Nanobody mutations at a helical site on a DUF1801 protein

How do you cover a surface where hydrophobic helix side chains sit beside carboxylates and exposed loop backbone? That is the problem posed by this site on a DUF1801 domain-containing protein from Rhodobacterales. All structures here, and all gains, losses and ties, are computed rather than measured.

Target: MRTLIKSVAQADPTIGSVREERAWGQPSFRTPHKGIGTAVRLGRSKSGIPHLYVHCQTTLIADFRAKWGDDFAYDGNRGLAVTDPNDPRIADFIHSVLSYRLR

Starting nanobody: QVQLVESGGGLVQAGGSLRLSCGASGTTSSFFYMGWYRQASGKQRELVASIFFGGRTNYADSVKGRFTISRDNAKNTVYLQMNSLKPEDTAVYYCKALLVGGEPLVPYWGQGTQVTVSS

Predicted structure:
């Protein structure tokens, strides 16, 4: 998942790269400039399922749910469950996070 | 084995139009990114236009307003509509795709198609 996030950023020159940080022992990734995107955090649900977490005040989860519905599982307005990291829609979600301010 | 095949190139007079296509074979995977690059004789390959799975596009400044990139996900195909062609658009045009296939994204290139714009 970490390598995919970096690859998505590198694929789009308007993003270019990500800055990796740790928040409460979890990896967090953000764009080097505020005006490009927002942060995504790698975590797990209480049941241990891998998730991508974003700030709950963004529209990222709502927009993704409007597009794909029950094909995915969600944690409110902040979390997307990742059962297949090879699904191109997961890479697309990451791309939406890292370009959030450019929309 | 994944193969990208470009088509639609040729000779056209300045002010004319061409539509390039790039089809993929040898995979059921969807492309996260597809892009058109061009290389004029004696010059470095440059990005012309790109499109992401989610639909967002980028264009080189030299082609903005004249070229339009689009994709057909059902056919796994990307198109480049080239209008108001100029002699400086003469180049070999290459298709590039990035597939989701584990980590990181995996790049593929086509063989190229010649576009020649005469004055």
């Amino acid at each position: 998942m970490r390598t995919l996030i970096k690859s998505v950023a590198q694929a789009d020159p308007t993003i270019g790269s990500v800055r990796e940080e740790r928040a409460w022992g979890q990896p967090s990734f953000r764009t080097p400039h505020k005006g490009i995107g927002t942060a995504v955090r790698l975590g797990r649900s209480k049941s241990g399922i891998p998730h991508l977490y974003v700030h709950c005040q963004t529209t990222l989860i709502a927009d993704f749910r409007a597009k794909w519905g029950d094909d995915f599982a969600y944690d409110g307005n902040r979390g997307l469950a990742v059962t297949d990291p090879n699904d191109p829609r997961i890479a697309d979600f990451i791309h939406s996070v890292l370009s959030y301010r450019l929309r | 084995q994944v193969q990208l095949v470009e088509s639609g190139g040729g000779l056209v007079q300045a002010g004319g139009s061409l539509r390039l296509s790039c089809g993929a074979s040898g995979t059921t995977s969807s492309f996260f990114y597809m892009g058109w690059y061009r290389q004029a004789s004696g010059k470095q390959r440059e990005l012309v236009a790109s499109i992401f799975f989610g639909g967002r596009t980028n264009y080189a400044d030299s082609v903005k307003g004249r070229f339009t990139i689009s994709r057909d996900n059902a056919k796994n195909t990307v198109y480049l509509q080239m209008n108001s062609l100029k002699p400086e658009d003469t180049a070999v045009y290459y298709c590039k795709a990035l597939l989701v296939g584990g980590e990181p994204l995996v790049p593929y290139w086509g063989q190229g198609t010649q576009v020649t714009v005469s004055s």

Numbering runs sequentially along each chain, not by an antibody scheme. The target's helices supply Leu4, Ser7, Val8 and Ala11, along with Pro88, Ala91, Asp92 and His95, while its loops supply Asp12, Asp84 and Asn86. Every mutation is in the nanobody, and each variant is compared with the parent sequence, meaning the best design so far.

1. Due to Ser29Arg/Arg56Ser, the predicted interaction is reinforced. In CDR1, Ser29 has no steady partner, whereas Arg29 lies against target Asn86 and hydrogen bonds to its backbone. In CDR2, Ser56 gives up arginine's salt bridge to target Asp12 and hydrogen bond to target Ser99, but the binder's Asn58 now bonds to that aspartate. The new contacts plausibly outweigh the old, though neither mutation is tested alone. Both carry forward.

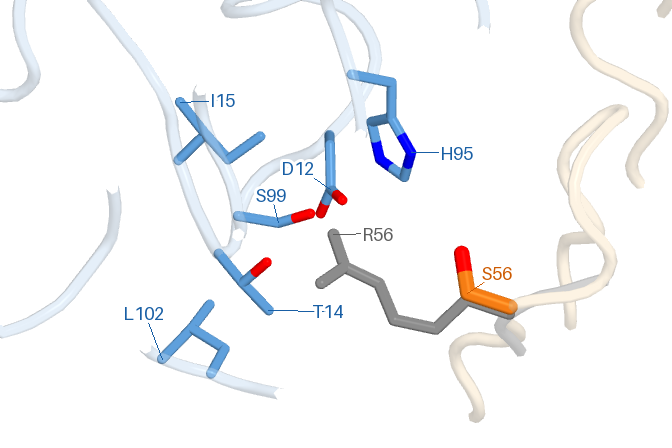
Arg56Ser, with the old side chain in gray, the new one in orange, and target residues including Asp12, His95 and Ser99 in blue. In every panel, a dashed line is a polar contact in that particular model; the text counts only contacts that most of the models share.

2. Between the parent sequence and the Arg29Ser/Val100Leu variant, the better predicted binder is the parent, by a wide margin. Serine at 29 loses the hold on target Asn86. In CDR3, Leu100 stays against that asparagine but trades target Leu4 for Pro88. Losing arginine's reach is a likely cause, although the bulkier leucine may contribute.

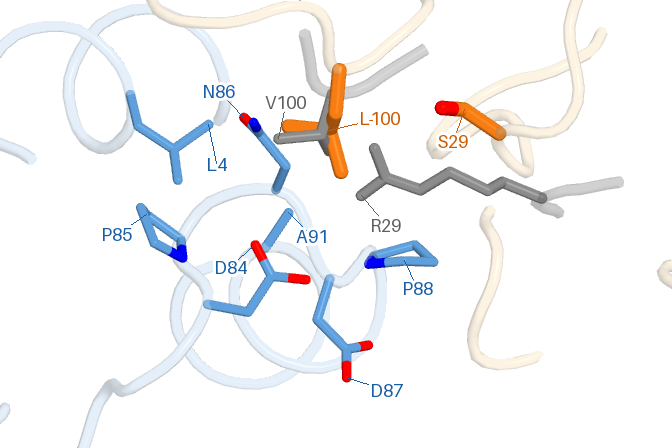
Val100Leu and Arg29Ser, shown with target Leu4, Asn86 and Pro88.

3. The computed outcome of Gly54Ser/Asn58Ser for target engagement is a large loss. The Gly54 backbone in CDR2 hydrogen bonds to target Asp92, which Ser54 only grazes, and the shorter Ser58 drops the bond to target Asp12. Glycine allows backbone angles that other residues find costly, so it may suit this turn, but the two effects can't be separated.

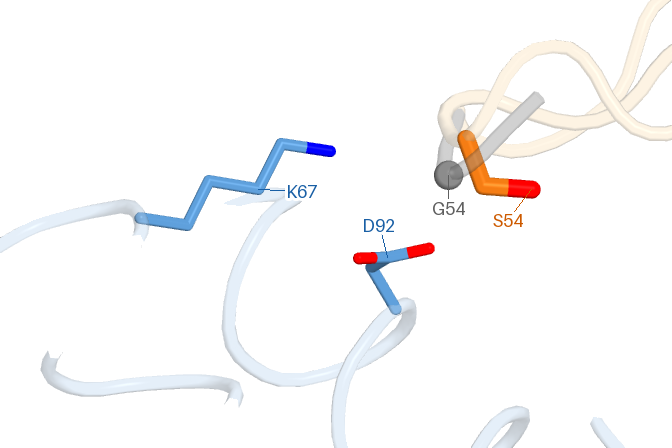
Gly54Ser beside target Lys67 and Asp92.

4. For Gly54Ser/Leu98Ile, we'd expect binding to be much weaker than the parent's. This time Ser54 does hydrogen bond to target Asp92, replacing glycine's backbone bond, and Ile98 in CDR3 sits more firmly against target Ala11. Those contacts don't obviously explain the loss. Since both Ser54 variants fare badly, I suspect the glycine backbone geometry matters.

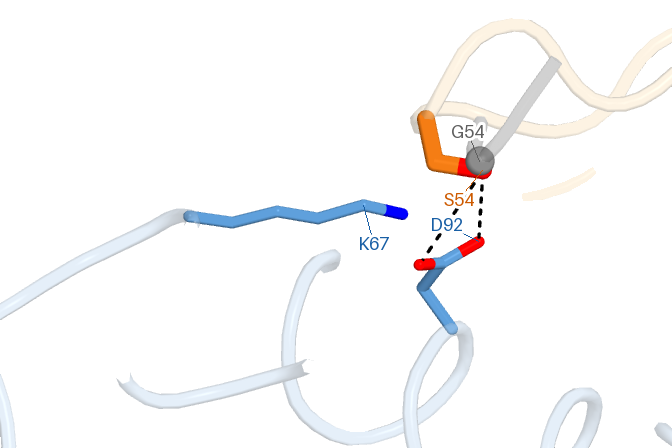
Gly54Ser in this variant, with target Lys67 and Asp92.

5. With Phe53Leu/Gly101Arg, the nanobody is predicted to rank above the parent sequence. Leu53 in CDR2 lets go of target Trp68 but still covers Pro88, Arg89 and Asp92, so a ring seems unnecessary. Arg101 in CDR3 only brushes target Asn86, as glycine does. Meanwhile, the binder's Arg29 gains a salt bridge to target Asp84, so the benefit may be indirect. Both mutations join the parent sequence.

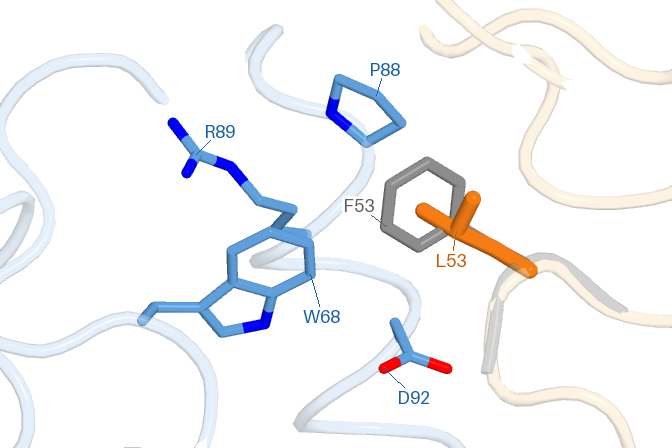
Phe53Leu among target Trp68, Pro88, Arg89 and Asp92.

6. Due to Ser30Gly/Phe32His, the modelled interaction is undermined. Position 30 in CDR1 hardly reaches target Pro88 either way. His32 keeps phenylalanine's contacts with target Val8, Ala91 and His95 but loses Asp92. The binder's Phe52 and Val100 also slip off target Ala11 and Pro88, respectively. A smaller, more polar ring probably fills this largely nonpolar patch less well.

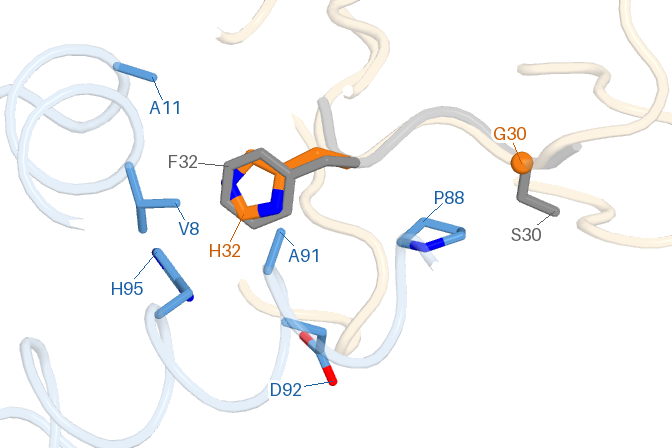
Phe32His and Ser30Gly, with target Val8, Pro88, Ala91 and His95.

7. Of the parent sequence and Phe52Asp/Glu103Leu, the parent is predicted to bind far better. The pose shifts: Phe52 in CDR2 rests on target Ala11, Asp12 and His95, whereas Asp52 pairs with target Lys67 and Arg103, close to the like charge of Asp92. In CDR3, Leu103 loses the hydrogen bonds to the backbone of target Met1 and Leu4. The binder's Arg29 also loses its polar contacts, so the new salt bridges apparently can't pay for the rearrangement.

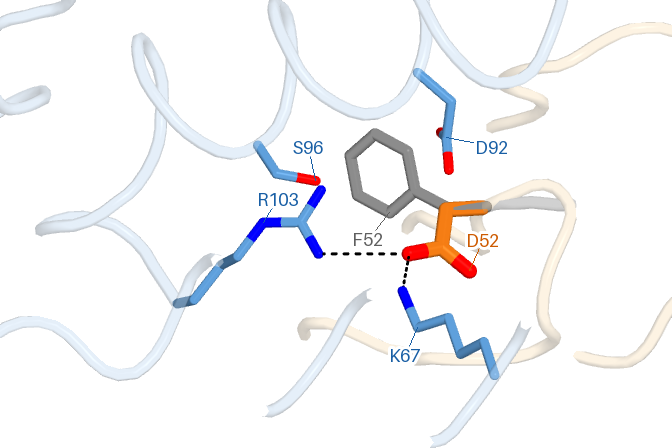
Phe52Asp, with the old binder laid onto the new pose, near target Lys67, Asp92 and Arg103.

8. The predicted result of Arg29His/Leu105Gln is a large loss of engagement. His29 holds neither target Asp84 nor Asn86, as you might expect of a shorter, mostly neutral side chain. In CDR3, Leu105 covers target Leu4, Ser7 and Val8, while glutamine bonds to Ser7 but leaves Val8. The binder's Phe32 also loses target Asp92 and His95. Either mutation could be responsible.

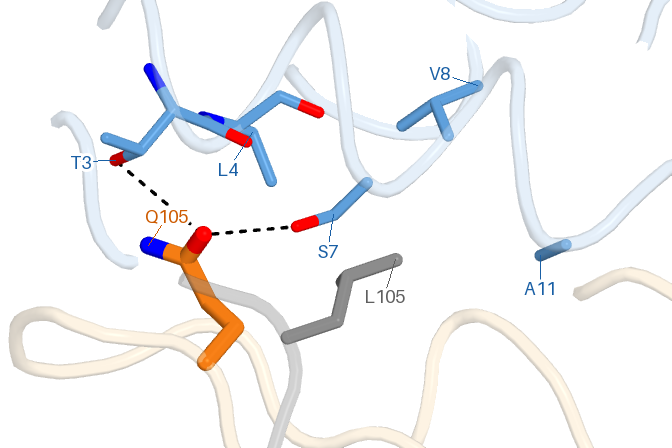
Leu105Gln against target Leu4, Ser7 and Val8.

9. For Phe52Leu/Asn58Ala, we'd expect far weaker binding than the parent's. Leu52 keeps target His95 but no longer spans to Ala11 and Asp12, and alanine can't make the Asn58 side chain's hydrogen bond to target Asp12. Both mutations pull CDR2 contacts away from the same stretch of the target, which may explain the size of the drop.

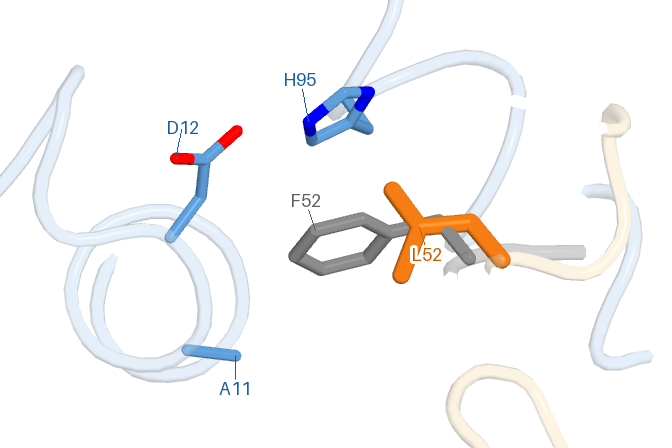
Phe52Leu with target Ala11, Asp12 and His95.

10. With Glu103Tyr/Leu105Thr, the design is predicted to rank below the parent sequence. Tyr103 lies against target Met1, Leu4 and Pro85, but the parent's hydrogen bonds to the Met1 and Leu4 backbone are gone. Thr105 bonds to target Ser7 while giving up Leu4 and Val8. The tyrosine's packing seems too little to offset these combined losses.

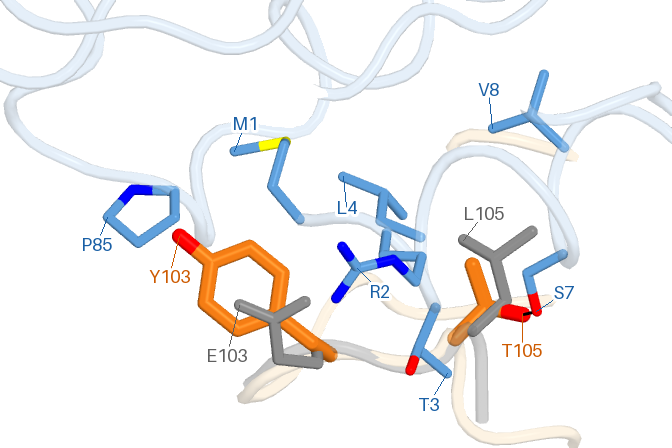
Glu103Tyr and Leu105Thr, with target Met1, Leu4, Ser7 and Pro85.

11. Due to Val100Leu/Leu105Asp, the computed interaction is severely undermined. Asp105 makes no lasting contact, consistent with the cost of stripping water from a carboxylate on a nonpolar surface. Leu100 takes over target Leu4, Ser7 and Val8 and reaches Ala91, but abandons valine's contacts with target Asn86 and Pro88. Covering one patch apparently uncovers another.

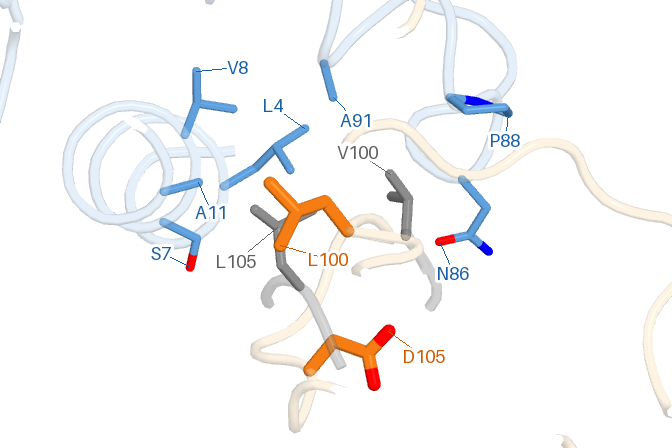
Val100Leu and Leu105Asp, with target Leu4, Val8, Asn86 and Pro88.

12. Between the parent sequence and Thr28Ser/Pro104Gly, the better predicted binder is the variant. Position 28 in CDR1 has no steady partner before or after. Gly104 in CDR3 skims target Thr3 and Ser7, as proline does, and also Leu4. The contacts don't explain the gain, though removing proline's constraint might let the loop settle. Both mutations carry forward.

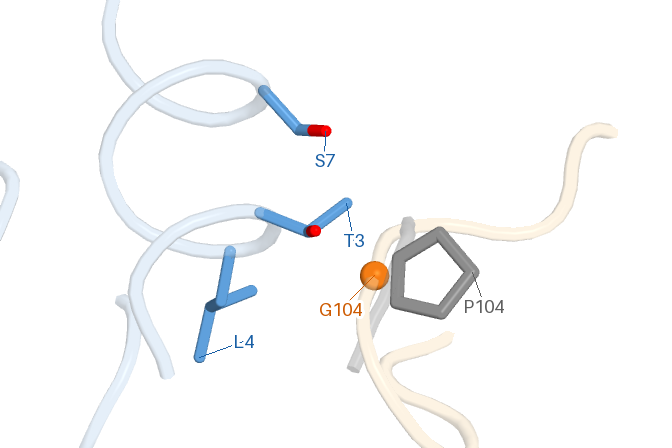
Pro104Gly near target Thr3, Leu4 and Ser7.

13. The modelled outcome of Gly104Ser/Leu105Thr is essentially no change. Thr105 again loses target Leu4 and Val8, but Ser104 hydrogen bonds to target Ser7, and the binder's Glu103 gains contact with target Pro85 and a backbone bond to Asn86. These additions may compensate, suggesting that leucine at 105 is replaceable in the right context. The parent sequence stays.

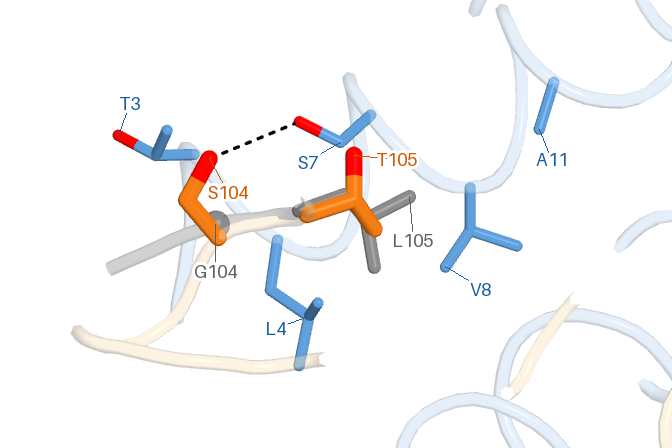
Leu105Thr and Gly104Ser along target Leu4, Ser7 and Val8.

14. For Phe32Pro/Leu105Phe, we'd expect binding to be much weaker than the parent's. Pro32 touches target Pro88 and Ala91 but vacates Val8, Asp92 and His95. Phe105 keeps leucine's partners and adds target Ala91, while the binder's Val100 loses target Pro88. The missing aromatic ring at 32 looks the likelier cause, though crowding from 105 is possible.

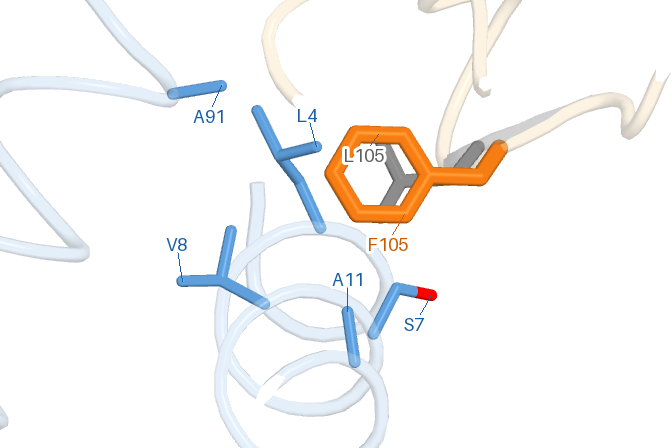
Leu105Phe with target Leu4, Ser7, Val8 and Ala91.

15. With Phe32Met/Arg101Pro, the nanobody is predicted to rank far below the parent sequence. Met32 retains target Val8 and Ala91 but not Asp92 or His95, and the binder's Phe52 and Val100 loosen as in the His32 variant. Hydrophobicity alone may not replace a broad, flat ring. Pro101 remains marginal at target Asn86, though it could strain CDR3.

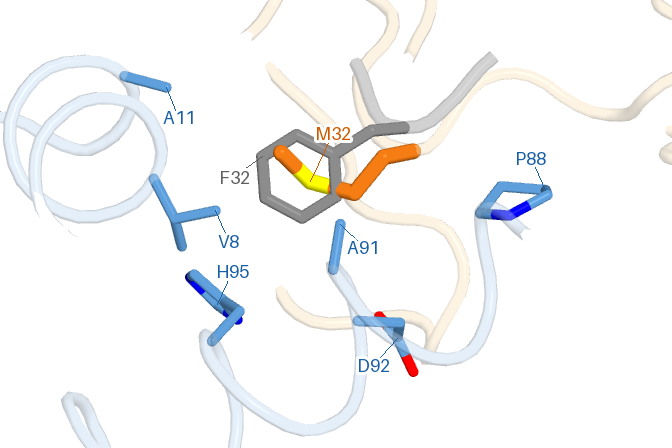
Phe32Met among target Val8, Ala91, Asp92 and His95.

16. Due to Asn58Arg/Leu105Tyr, the predicted interaction is badly undermined. Asn58 makes only glancing contact in this parent, while Arg58 forms a salt bridge with target Asp12 and a hydrogen bond to Thr14. However, Tyr105 keeps only target Ser7, and the binder's Val100 loses target Leu4. The lost hydrophobic coverage seems to outweigh the polar gains.

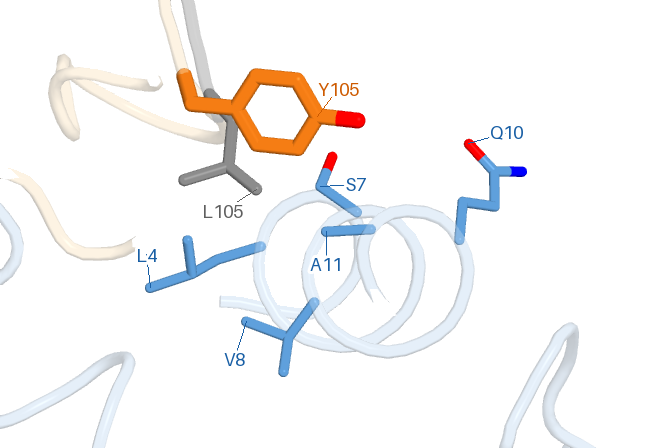
Leu105Tyr beside target Leu4, Ser7, Val8 and Gln10.

17. Of the parent sequence and Arg29His/Leu53Pro, the parent is by far the better modelled binder. His29 merely brushes target Asn86 and Pro88, without arginine's salt bridge or hydrogen bond. Pro53 exchanges target Pro88 and Arg89 for Asp92 and may distort CDR2. Each variant that removes Arg29 fares poorly, although always alongside a second mutation.

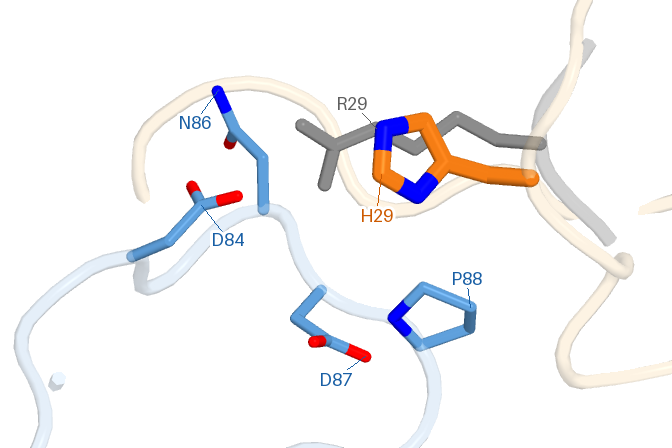
Arg29His with target Asp84, Asn86 and Pro88.

18. The predicted effect of Ser30Thr/Arg101Ser on engagement is about neutral. Position 30 stays at the fringe of target Pro88, and 101 at the fringe of target Asn86. The binder's Arg29 loses its salt bridge to target Asp84 at no evident cost, hinting that its hold on Asn86 matters more. Neither mutation is kept.

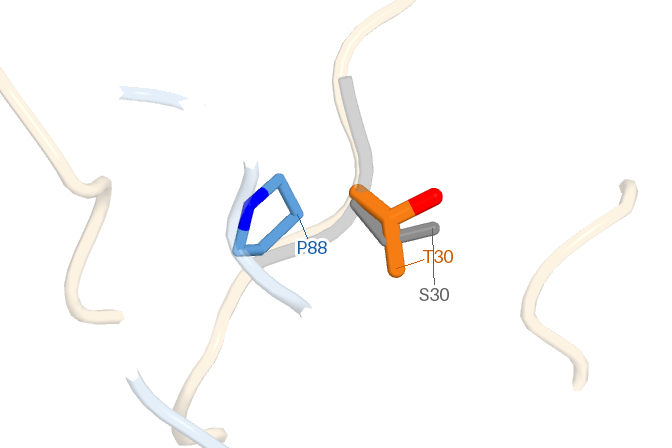
Ser30Thr next to target Pro88.

The best design overall comes from variant 12 and carries Thr28Ser/Ser29Arg/Phe53Leu/Arg56Ser/Gly101Arg/Pro104Gly. It is predicted to bind far better than the start, with a confidently modelled interface.

Final sequence: QVQLVESGGGLVQAGGSLRLSCGASGTSRSFFYMGWYRQASGKQRELVASIFLGGSTNYADSVKGRFTISRDNAKNTVYLQMNSLKPEDTAVYYCKALLVRGEGLVPYWGQGTQVTVSS

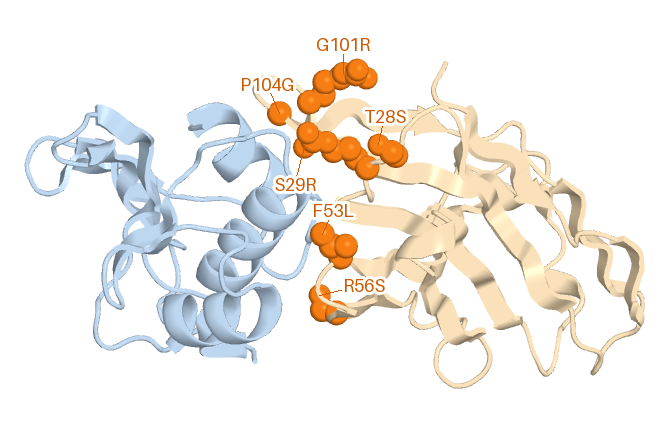
The whole final complex, with the target pale blue, the binder pale orange, and side chains that differ from the start as orange spheres.

So what does this target want? Bearing in mind that the mutations come in pairs, the predictions favor a hydrophobic center with well-matched shapes. That means aromatic rings at binder positions 32 and 52, together covering target Val8, Ala11, Ala91 and His95. It also means moderate aliphatic side chains: Leu53 against target Pro88 and Arg89, Val100 between target Leu4 and Pro88, and Leu105 over target Leu4, Ser7 and Val8.

Around that center, they favor hydrogen bonds involving backbone: a long Arg29 reaching target Asn86, Gly54 bonding to target Asp92, Gly102 to target Asn86, and Glu103 to target Leu4. Binder positions 30, 101 and 104 appear to tolerate small polar residues.

The predictions argue against replacing either phenylalanine, shortening Arg29, adding a side chain at 54 or enlarging Val100. A polar residue at 105 breaks even only as threonine with new contacts nearby. Be wary, too, of new salt bridges that come at the expense of hydrophobic coverage.